Engineer: This antibody Fv covers a patch of strands, loops and the start of a helix on a LytTR family DNA-binding domain-containing protein from an unclassified Chitinophaga.

Target: MNDILFVEAMENYAAIHVPDRKIITHLTLKMLQEHLPATSFVQPHKSYLVAIDKINSIEGNTLYVGAFQIPVSKYQKEETLQRILHNRFLKR

Starting Fv: VH: QVQLQQSGPELEKPGASVKISCKASGYTFDDYGMNWVKQSHGKSLEWIGLILPESGDTSYNQKFRGKATLTVDKSSSTAYMDLLSLTSEDSAVYFCARGTSPFGNFAYWGSGTPVTVSS VL: DIELTQSPAIMSASPGEKVTMTCSASSSIYDIHWYQQKSGTSPKRWIYDTSILASGVPGRFSGSGSGNSYSLTISSVEAEDDATYYCQQEYTRPYTFGSGTKVEIK

Analyst: The structures and binding outcomes are all computed, and none has been measured. Numbering runs sequentially along each chain, not by an antibody scheme. Each variant is built on, and compared with, the best design so far, the incumbent.

Engineer: Take heavy-chain Y32L with light-chain Y30V. Tyr32 grazes target Glu11, and Tyr30 rests against target Asp20 and Phe68. Does this variant bind less well than the incumbent?

Analyst: Yes, less well by prediction, and its placement is too uncertain to show new contacts. Valine may be too short to cover Tyr30's patch, but either mutation could be responsible.

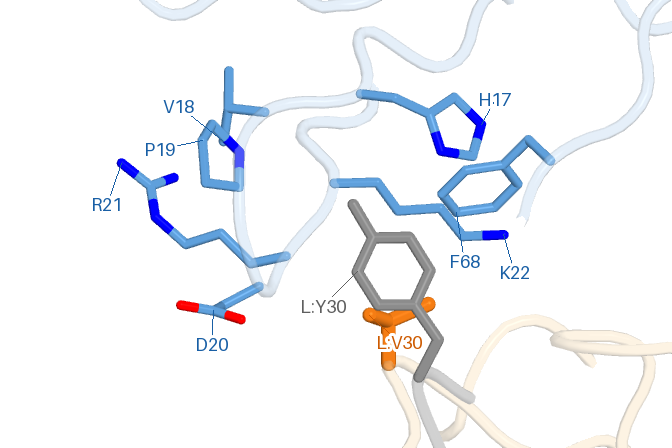
Light-chain Y30V, old side chain gray and new orange, with target His17 through Lys22 and Phe68 in blue. Only one of the repeated predictions is pictured each time, with dashes for its possible hydrogen bonds; a bond that most other predictions lack is treated as absent in the text.

Engineer: Heavy-chain Glu54 touches target Ser73 and hydrogen-bonds to the backbone of target Lys74. Does E54Q, paired with light-chain Y30W beside target Asp20 and Phe68, compromise recognition?

Analyst: Yes, predicted recognition is compromised, and no reliable binding geometry emerges. Tryptophan may be too bulky, or Glu54's charge may matter near the lysine.

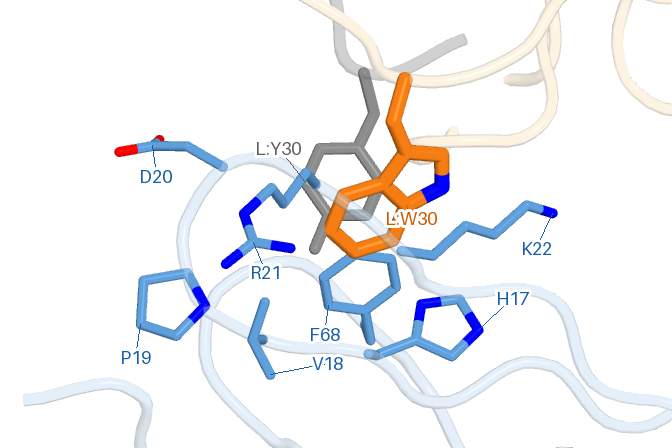
Light-chain Y30W with target His17 through Lys22 and Phe68.

Engineer: Heavy-chain D57E lengthens a side chain that hydrogen-bonds to target Asn61, and light-chain Y30F removes the hydroxyl from that same tyrosine. Say whether they raise binding.

Analyst: They don't; they lower predicted binding. The new contacts are uncertain, though even conservative mutations can spoil a hydrogen bond's geometry.

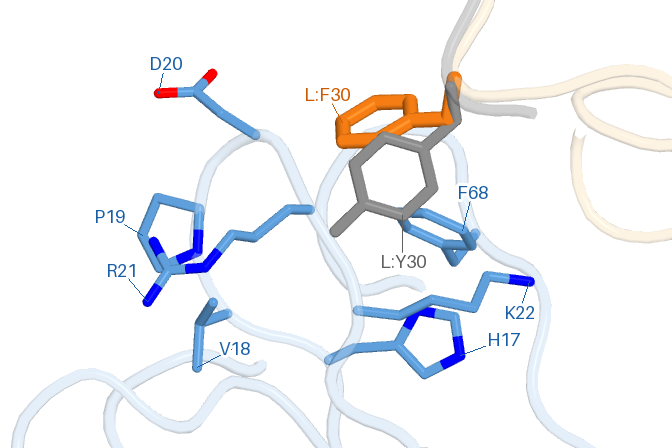
Light-chain Y30F near target Asp20, Arg21 and Phe68.

Engineer: Light-chain Asp49 hydrogen-bonds to target Tyr13 and forms a salt bridge with target Lys22. After D49L, plus heavy-chain Y32G at the faint Glu11 contact, how well does the antibody bind?

Analyst: Probably less well than before, and the model cannot place it reliably. Leucine can make neither polar interaction, while glycine may loosen the heavy-chain loop.

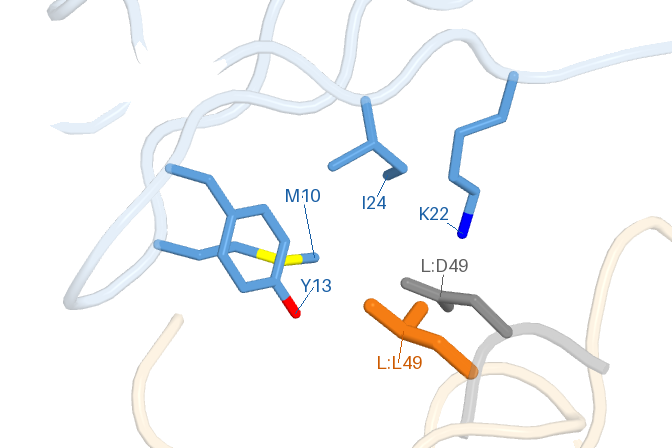
Light-chain D49L with target Met10, Tyr13, Lys22 and Ile24.

Engineer: Heavy-chain Leu52 brushes target Pro71, and light-chain framework residue Tyr48 leans on target Tyr13. Does the variant with L52F and Y48I bind less well?

Analyst: Yes, it is expected to. Without a dependable structure, I can only suggest that isoleucine gives up useful aromatic contact or that phenylalanine crowds its neighbours.

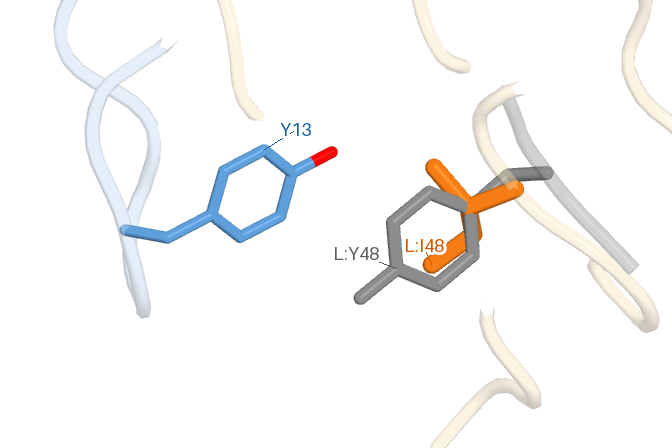
Light-chain Y48I with target Tyr13.

Engineer: Heavy-chain Ser101 hydrogen-bonds to target Glu8 and touches target Met10; light-chain Asp31 pairs with target Lys22. Do S101L and D31Q compromise recognition?

Analyst: Yes, modelled recognition suffers, and the binding mode is unclear. Leucine lacks the hydroxyl and glutamine the charge, so either loss could contribute.

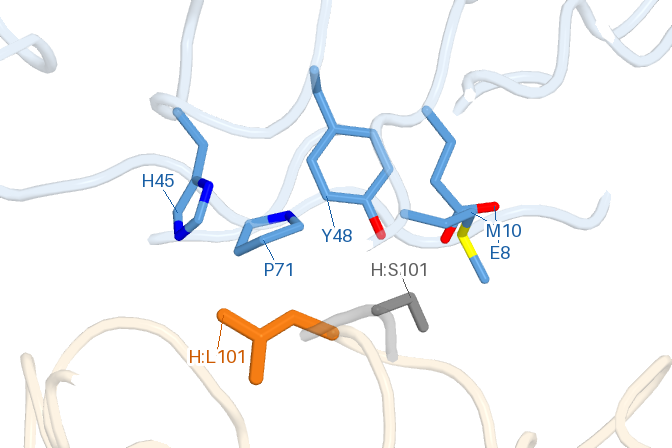
Heavy-chain S101L, overlaid on the earlier design's pose, with target Glu8, Met10, His45, Tyr48 and Pro71.

Engineer: Heavy-chain S101H replaces that serine by target Glu8, and light-chain Y48W enlarges the ring against target Tyr13. Say whether they raise binding.

Analyst: They don't; computed binding falls, with no trustworthy contacts to inspect. One or both sites may lack room for a larger side chain.

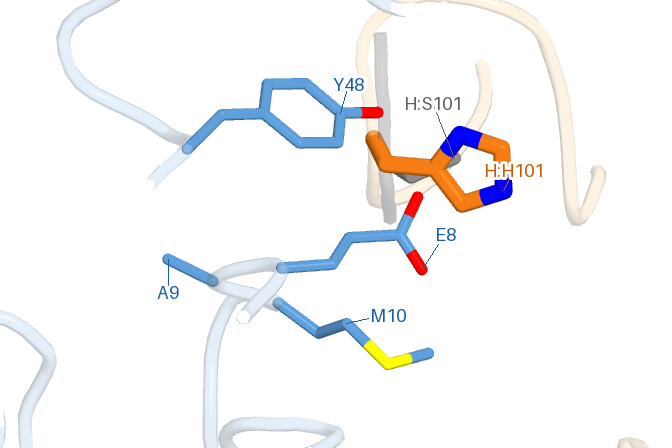
Heavy-chain S101H with target Glu8, Ala9, Met10 and Tyr48.

Engineer: Heavy-chain Phe103, in CDR-H3, lies against target Gln69 and Pro71, while light-chain Ile32 has no steady target contact. After F103M and I32V, how well does it bind?

Analyst: Probably better than before, the prediction says, so this becomes the incumbent. Met103 keeps the Pro71 contact, and Val32 stays off the target. A flexible chain may fit better than a rigid ring, though valine could help indirectly.

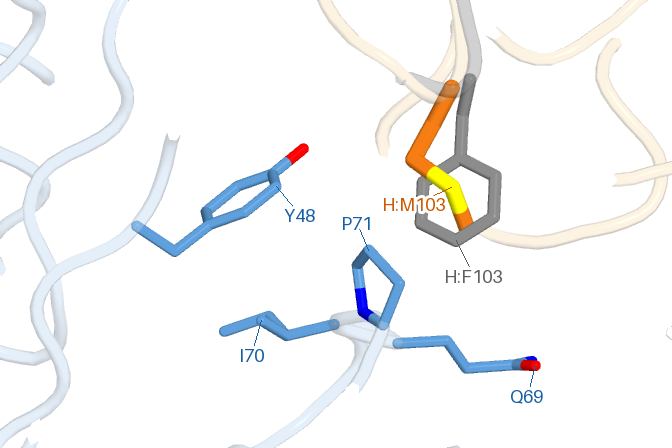
Heavy-chain F103M with target Tyr48, Gln69, Ile70 and Pro71.

Engineer: Light-chain Tyr30 now touches target His17, Pro19 through Lys22 and Phe68, and hydrogen-bonds to the target's Val18 backbone. Light-chain Ile52 meets target Ile24. Does the variant with Y30L and I52L bind less well?

Analyst: No, it is predicted to bind better, and both mutations carry forward. Leu30 contacts Asp20 and Arg21, and Leu52 still meets Ile24. The smaller footprint doesn't explain the gain, and neither mutation can take sole credit.

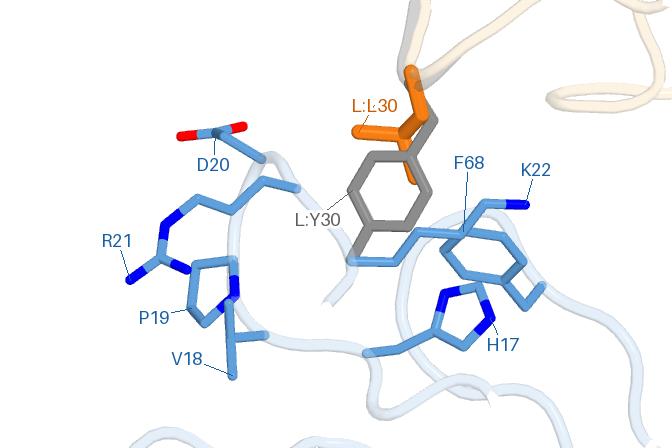
Light-chain Y30L with target His17 through Lys22 and Phe68.

Engineer: Heavy-chain Met103 rests on target Pro71, and heavy-chain Ala107 makes no lasting target contact. Do M103W and A107D compromise recognition?

Analyst: Yes, severely in the prediction, which finds no convincing placement. Tryptophan may overfill the site, or the new charge may disturb the base of CDR-H3.

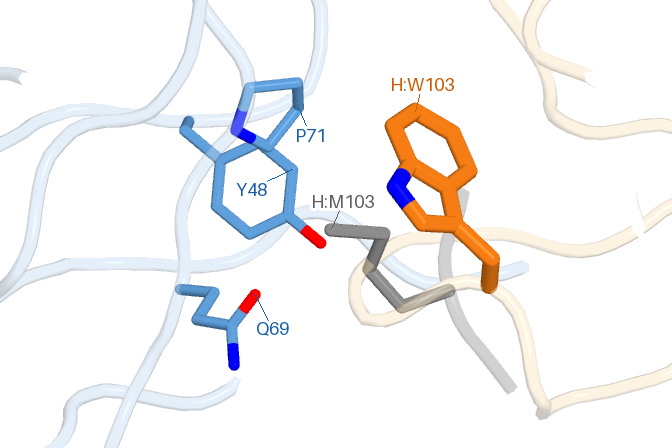
Heavy-chain M103W with target Tyr48, Gln69 and Pro71.

Engineer: Heavy-chain Asp31 lies against target Lys46 in a salt bridge. Heavy-chain Thr100 touches target Glu11, their backbones hydrogen-bonded. Say whether D31E with T100N raises binding.

Analyst: It doesn't; predicted binding drops sharply. Glu31 keeps the bridge without the packing, and Asn100 touches Glu11 without the backbone bond. Heavy-chain Asn105 and Tyr108 also lose their packing against target Met10 and Glu11, respectively, suggesting that CDR-H3 has shifted.

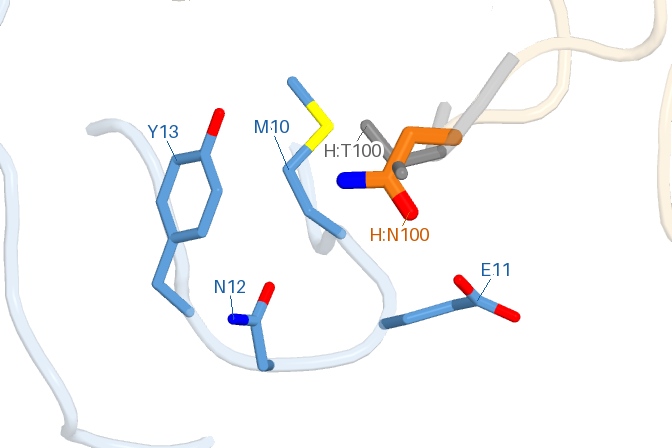
Heavy-chain T100N with target Met10 through Tyr13.

Engineer: Heavy-chain Arg98 forms a salt bridge with target Glu11. After R98L, plus light-chain Y48W at the contact with target Tyr13, how well does it bind?

Analyst: Probably far less well than before, and the modelled complex is unreliable. Leucine cannot balance Glu11's charge, a plausible cost, but Y48W also appears in an earlier losing variant.

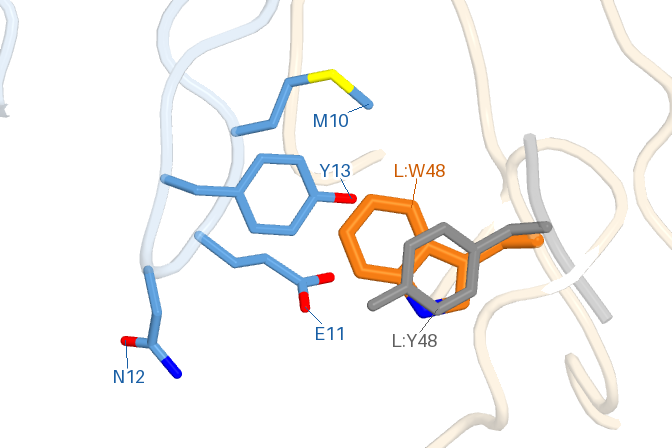
Light-chain Y48W with target Met10 through Tyr13.

Engineer: Light-chain Asp49 holds target Tyr13 and Lys22, and light-chain Arg93 touches and hydrogen-bonds to target Gln69. Does the variant with D49N and R93G bind less well?

Analyst: Yes, much less well by prediction. Asn49 hydrogen-bonds to both partners but forfeits the salt bridge, and Gly93 leaves Gln69. Heavy-chain Asp57 gains packing against target Asn61, while heavy-chain Thr100 and Asn105 and light-chain Leu30 each lose some. Removing these charged anchors may unsettle the wider interface.

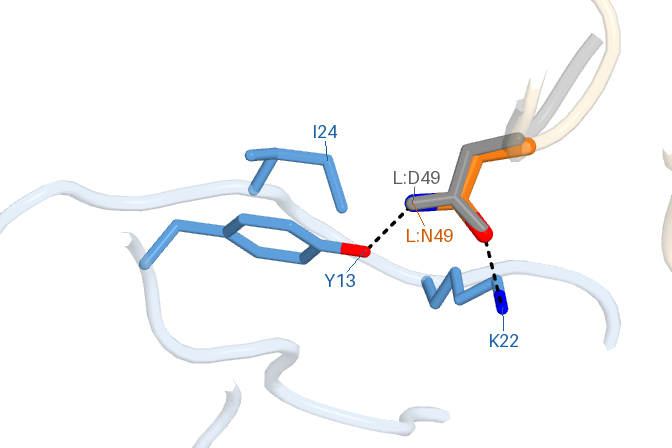
Light-chain D49N with target Tyr13, Lys22 and Ile24.

Engineer: Do light-chain T92S and R93Q compromise recognition? Thr92 has no steady target partner, and Arg93 holds target Gln69.

Analyst: Yes, computed recognition is compromised. Gln93 keeps the hydrogen bond but not the packing, Ser92 stays clear, and heavy-chain Asp57 again settles against target Asn61. Arginine's reach or charge may be what is missing.

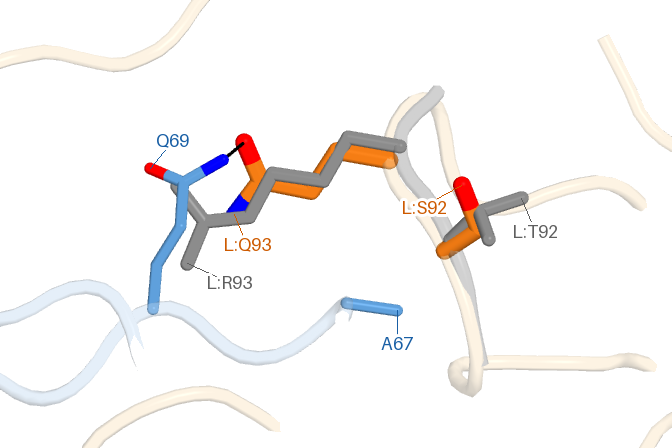
Light-chain R93Q and T92S with target Ala67 and Gln69.

Engineer: Heavy-chain Ser55 skims target Asn61, and heavy-chain Met103 sits on target Pro71. Say whether S55T with M103Q raises binding.

Analyst: It does in the prediction, making this the incumbent. Gln103 keeps Pro71 and adds hydrogen bonds to target Tyr48 and the backbone of target Gln69. Thr55 only brushes target Asn61 and Val72. The amide plausibly satisfies polar groups that methionine cannot, though threonine may contribute.

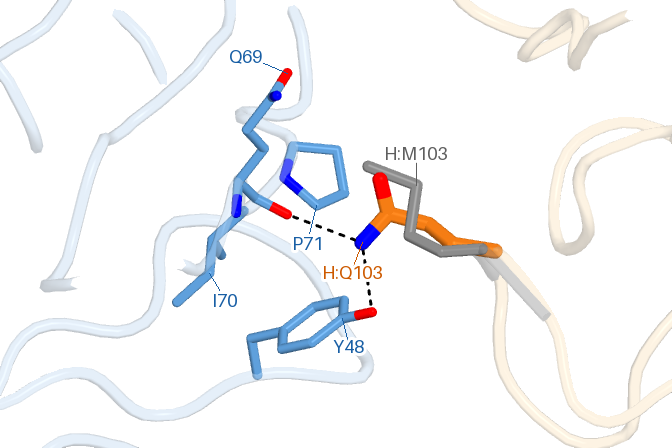
Heavy-chain M103Q with target Tyr48, Gln69, Ile70 and Pro71.

Engineer: Heavy-chain Glu54 now spans target Ser73 through Tyr75, hydrogen-bonding to Ser73 and the Lys74 backbone. Heavy-chain Met34 has no steady target contact. After M34I and E54D, how well does it bind?

Analyst: Probably about as well as before, by prediction, so the incumbent stays. Ile34 remains off the target. Asp54 loses the Ser73 hydrogen bond and the Tyr75 contact, but its retained charge and backbone bond may suffice.

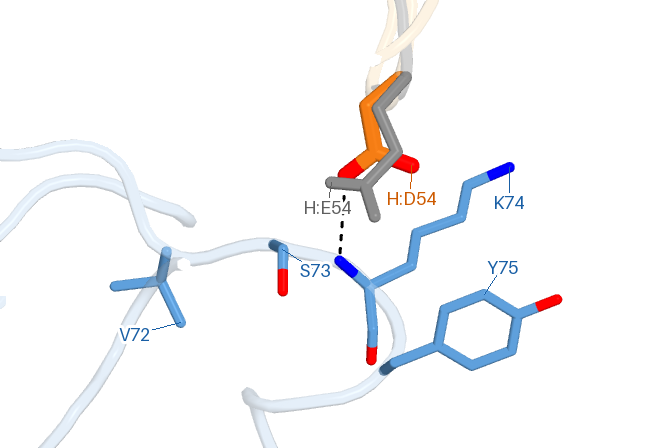
Heavy-chain E54D with target Val72 through Tyr75.

Engineer: Heavy-chain Thr100 holds target Glu11, and heavy-chain Gln103 engages target Tyr48, Gln69 and Pro71. Does the variant with T100P and Q103M bind less well?

Analyst: Yes, modelled binding is weaker. Pro100 keeps the backbone bond and touches target Met10 and Glu11, whereas Met103 retains only Pro71. Losing glutamine's hydrogen bonds is a likely cause, though proline could also strain the loop.

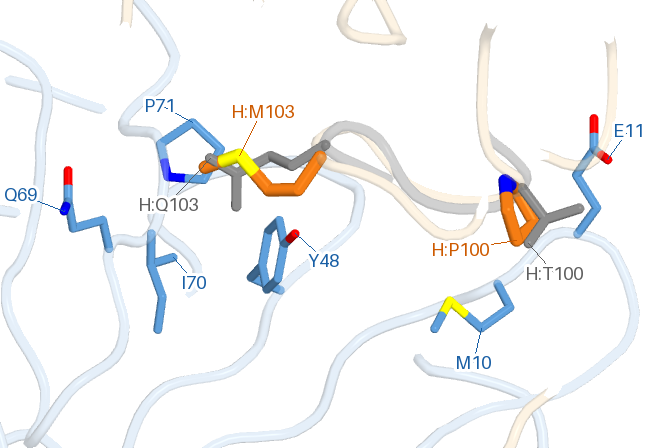
Heavy-chain Q103M and T100P with target Met10, Glu11, Tyr48 and Gln69 through Pro71.

Engineer: Heavy-chain T55S and Q103F restore starting residues, replacing the threonine near target Asn61 and Val72 and that same hydrogen-bonding glutamine. Do they compromise recognition?

Analyst: Yes, predicted recognition suffers greatly. Ser55 just reaches Asn61, and Phe103 lies against target Gln69 and Pro71 without hydrogen bonds. This again suggests a site suited to an amide, although the mutations aren't separated.

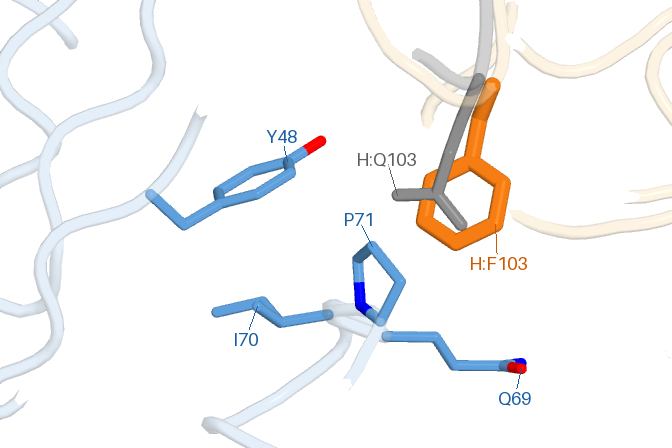
Heavy-chain Q103F with target Tyr48, Gln69, Ile70 and Pro71.

Engineer: Which design comes out best?

Analyst: The one carrying heavy-chain S55T and F103Q with light-chain Y30L, I32V and I52L. It is predicted to bind far better than the start, with a confidently modelled interface.

Final Fv: VH: QVQLQQSGPELEKPGASVKISCKASGYTFDDYGMNWVKQSHGKSLEWIGLILPETGDTSYNQKFRGKATLTVDKSSSTAYMDLLSLTSEDSAVYFCARGTSPQGNFAYWGSGTPVTVSS VL: DIELTQSPAIMSASPGEKVTMTCSASSSILDVHWYQQKSGTSPKRWIYDTSLLASGVPGRFSGSGSGNSYSLTISSVEAEDDATYYCQQEYTRPYTFGSGTKVEIK

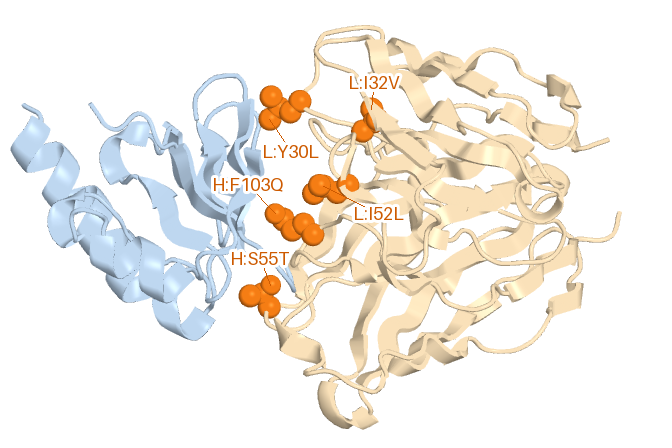
The final complex, target pale blue and antibody pale orange, with side chains that differ from the start as orange spheres.

Engineer: What does this target want from a binder?

Analyst: The predictions favor a closely fitted, largely polar heavy-chain CDR-H3. Its Arg98, Thr100 and Tyr108 engage target Glu11, small Ser101 bonds to target Glu8, and Gln103 offers an amide to target Tyr48 and the Gln69 backbone. Around it, they favor acids facing lysines: heavy-chain Asp31 at target Lys46, light-chain Asp31 and Asp49 at target Lys22, and either acid at heavy-chain 54 near target Lys74. The light chain does best with Leu30 by target Asp20, Tyr48 on target Tyr13 and Arg93 along target Gln69.

They disfavor removing those charges, enlarging heavy-chain Ser101 or placing an aromatic ring at heavy-chain 103. Because every variant pairs its mutations, each preference remains an inference.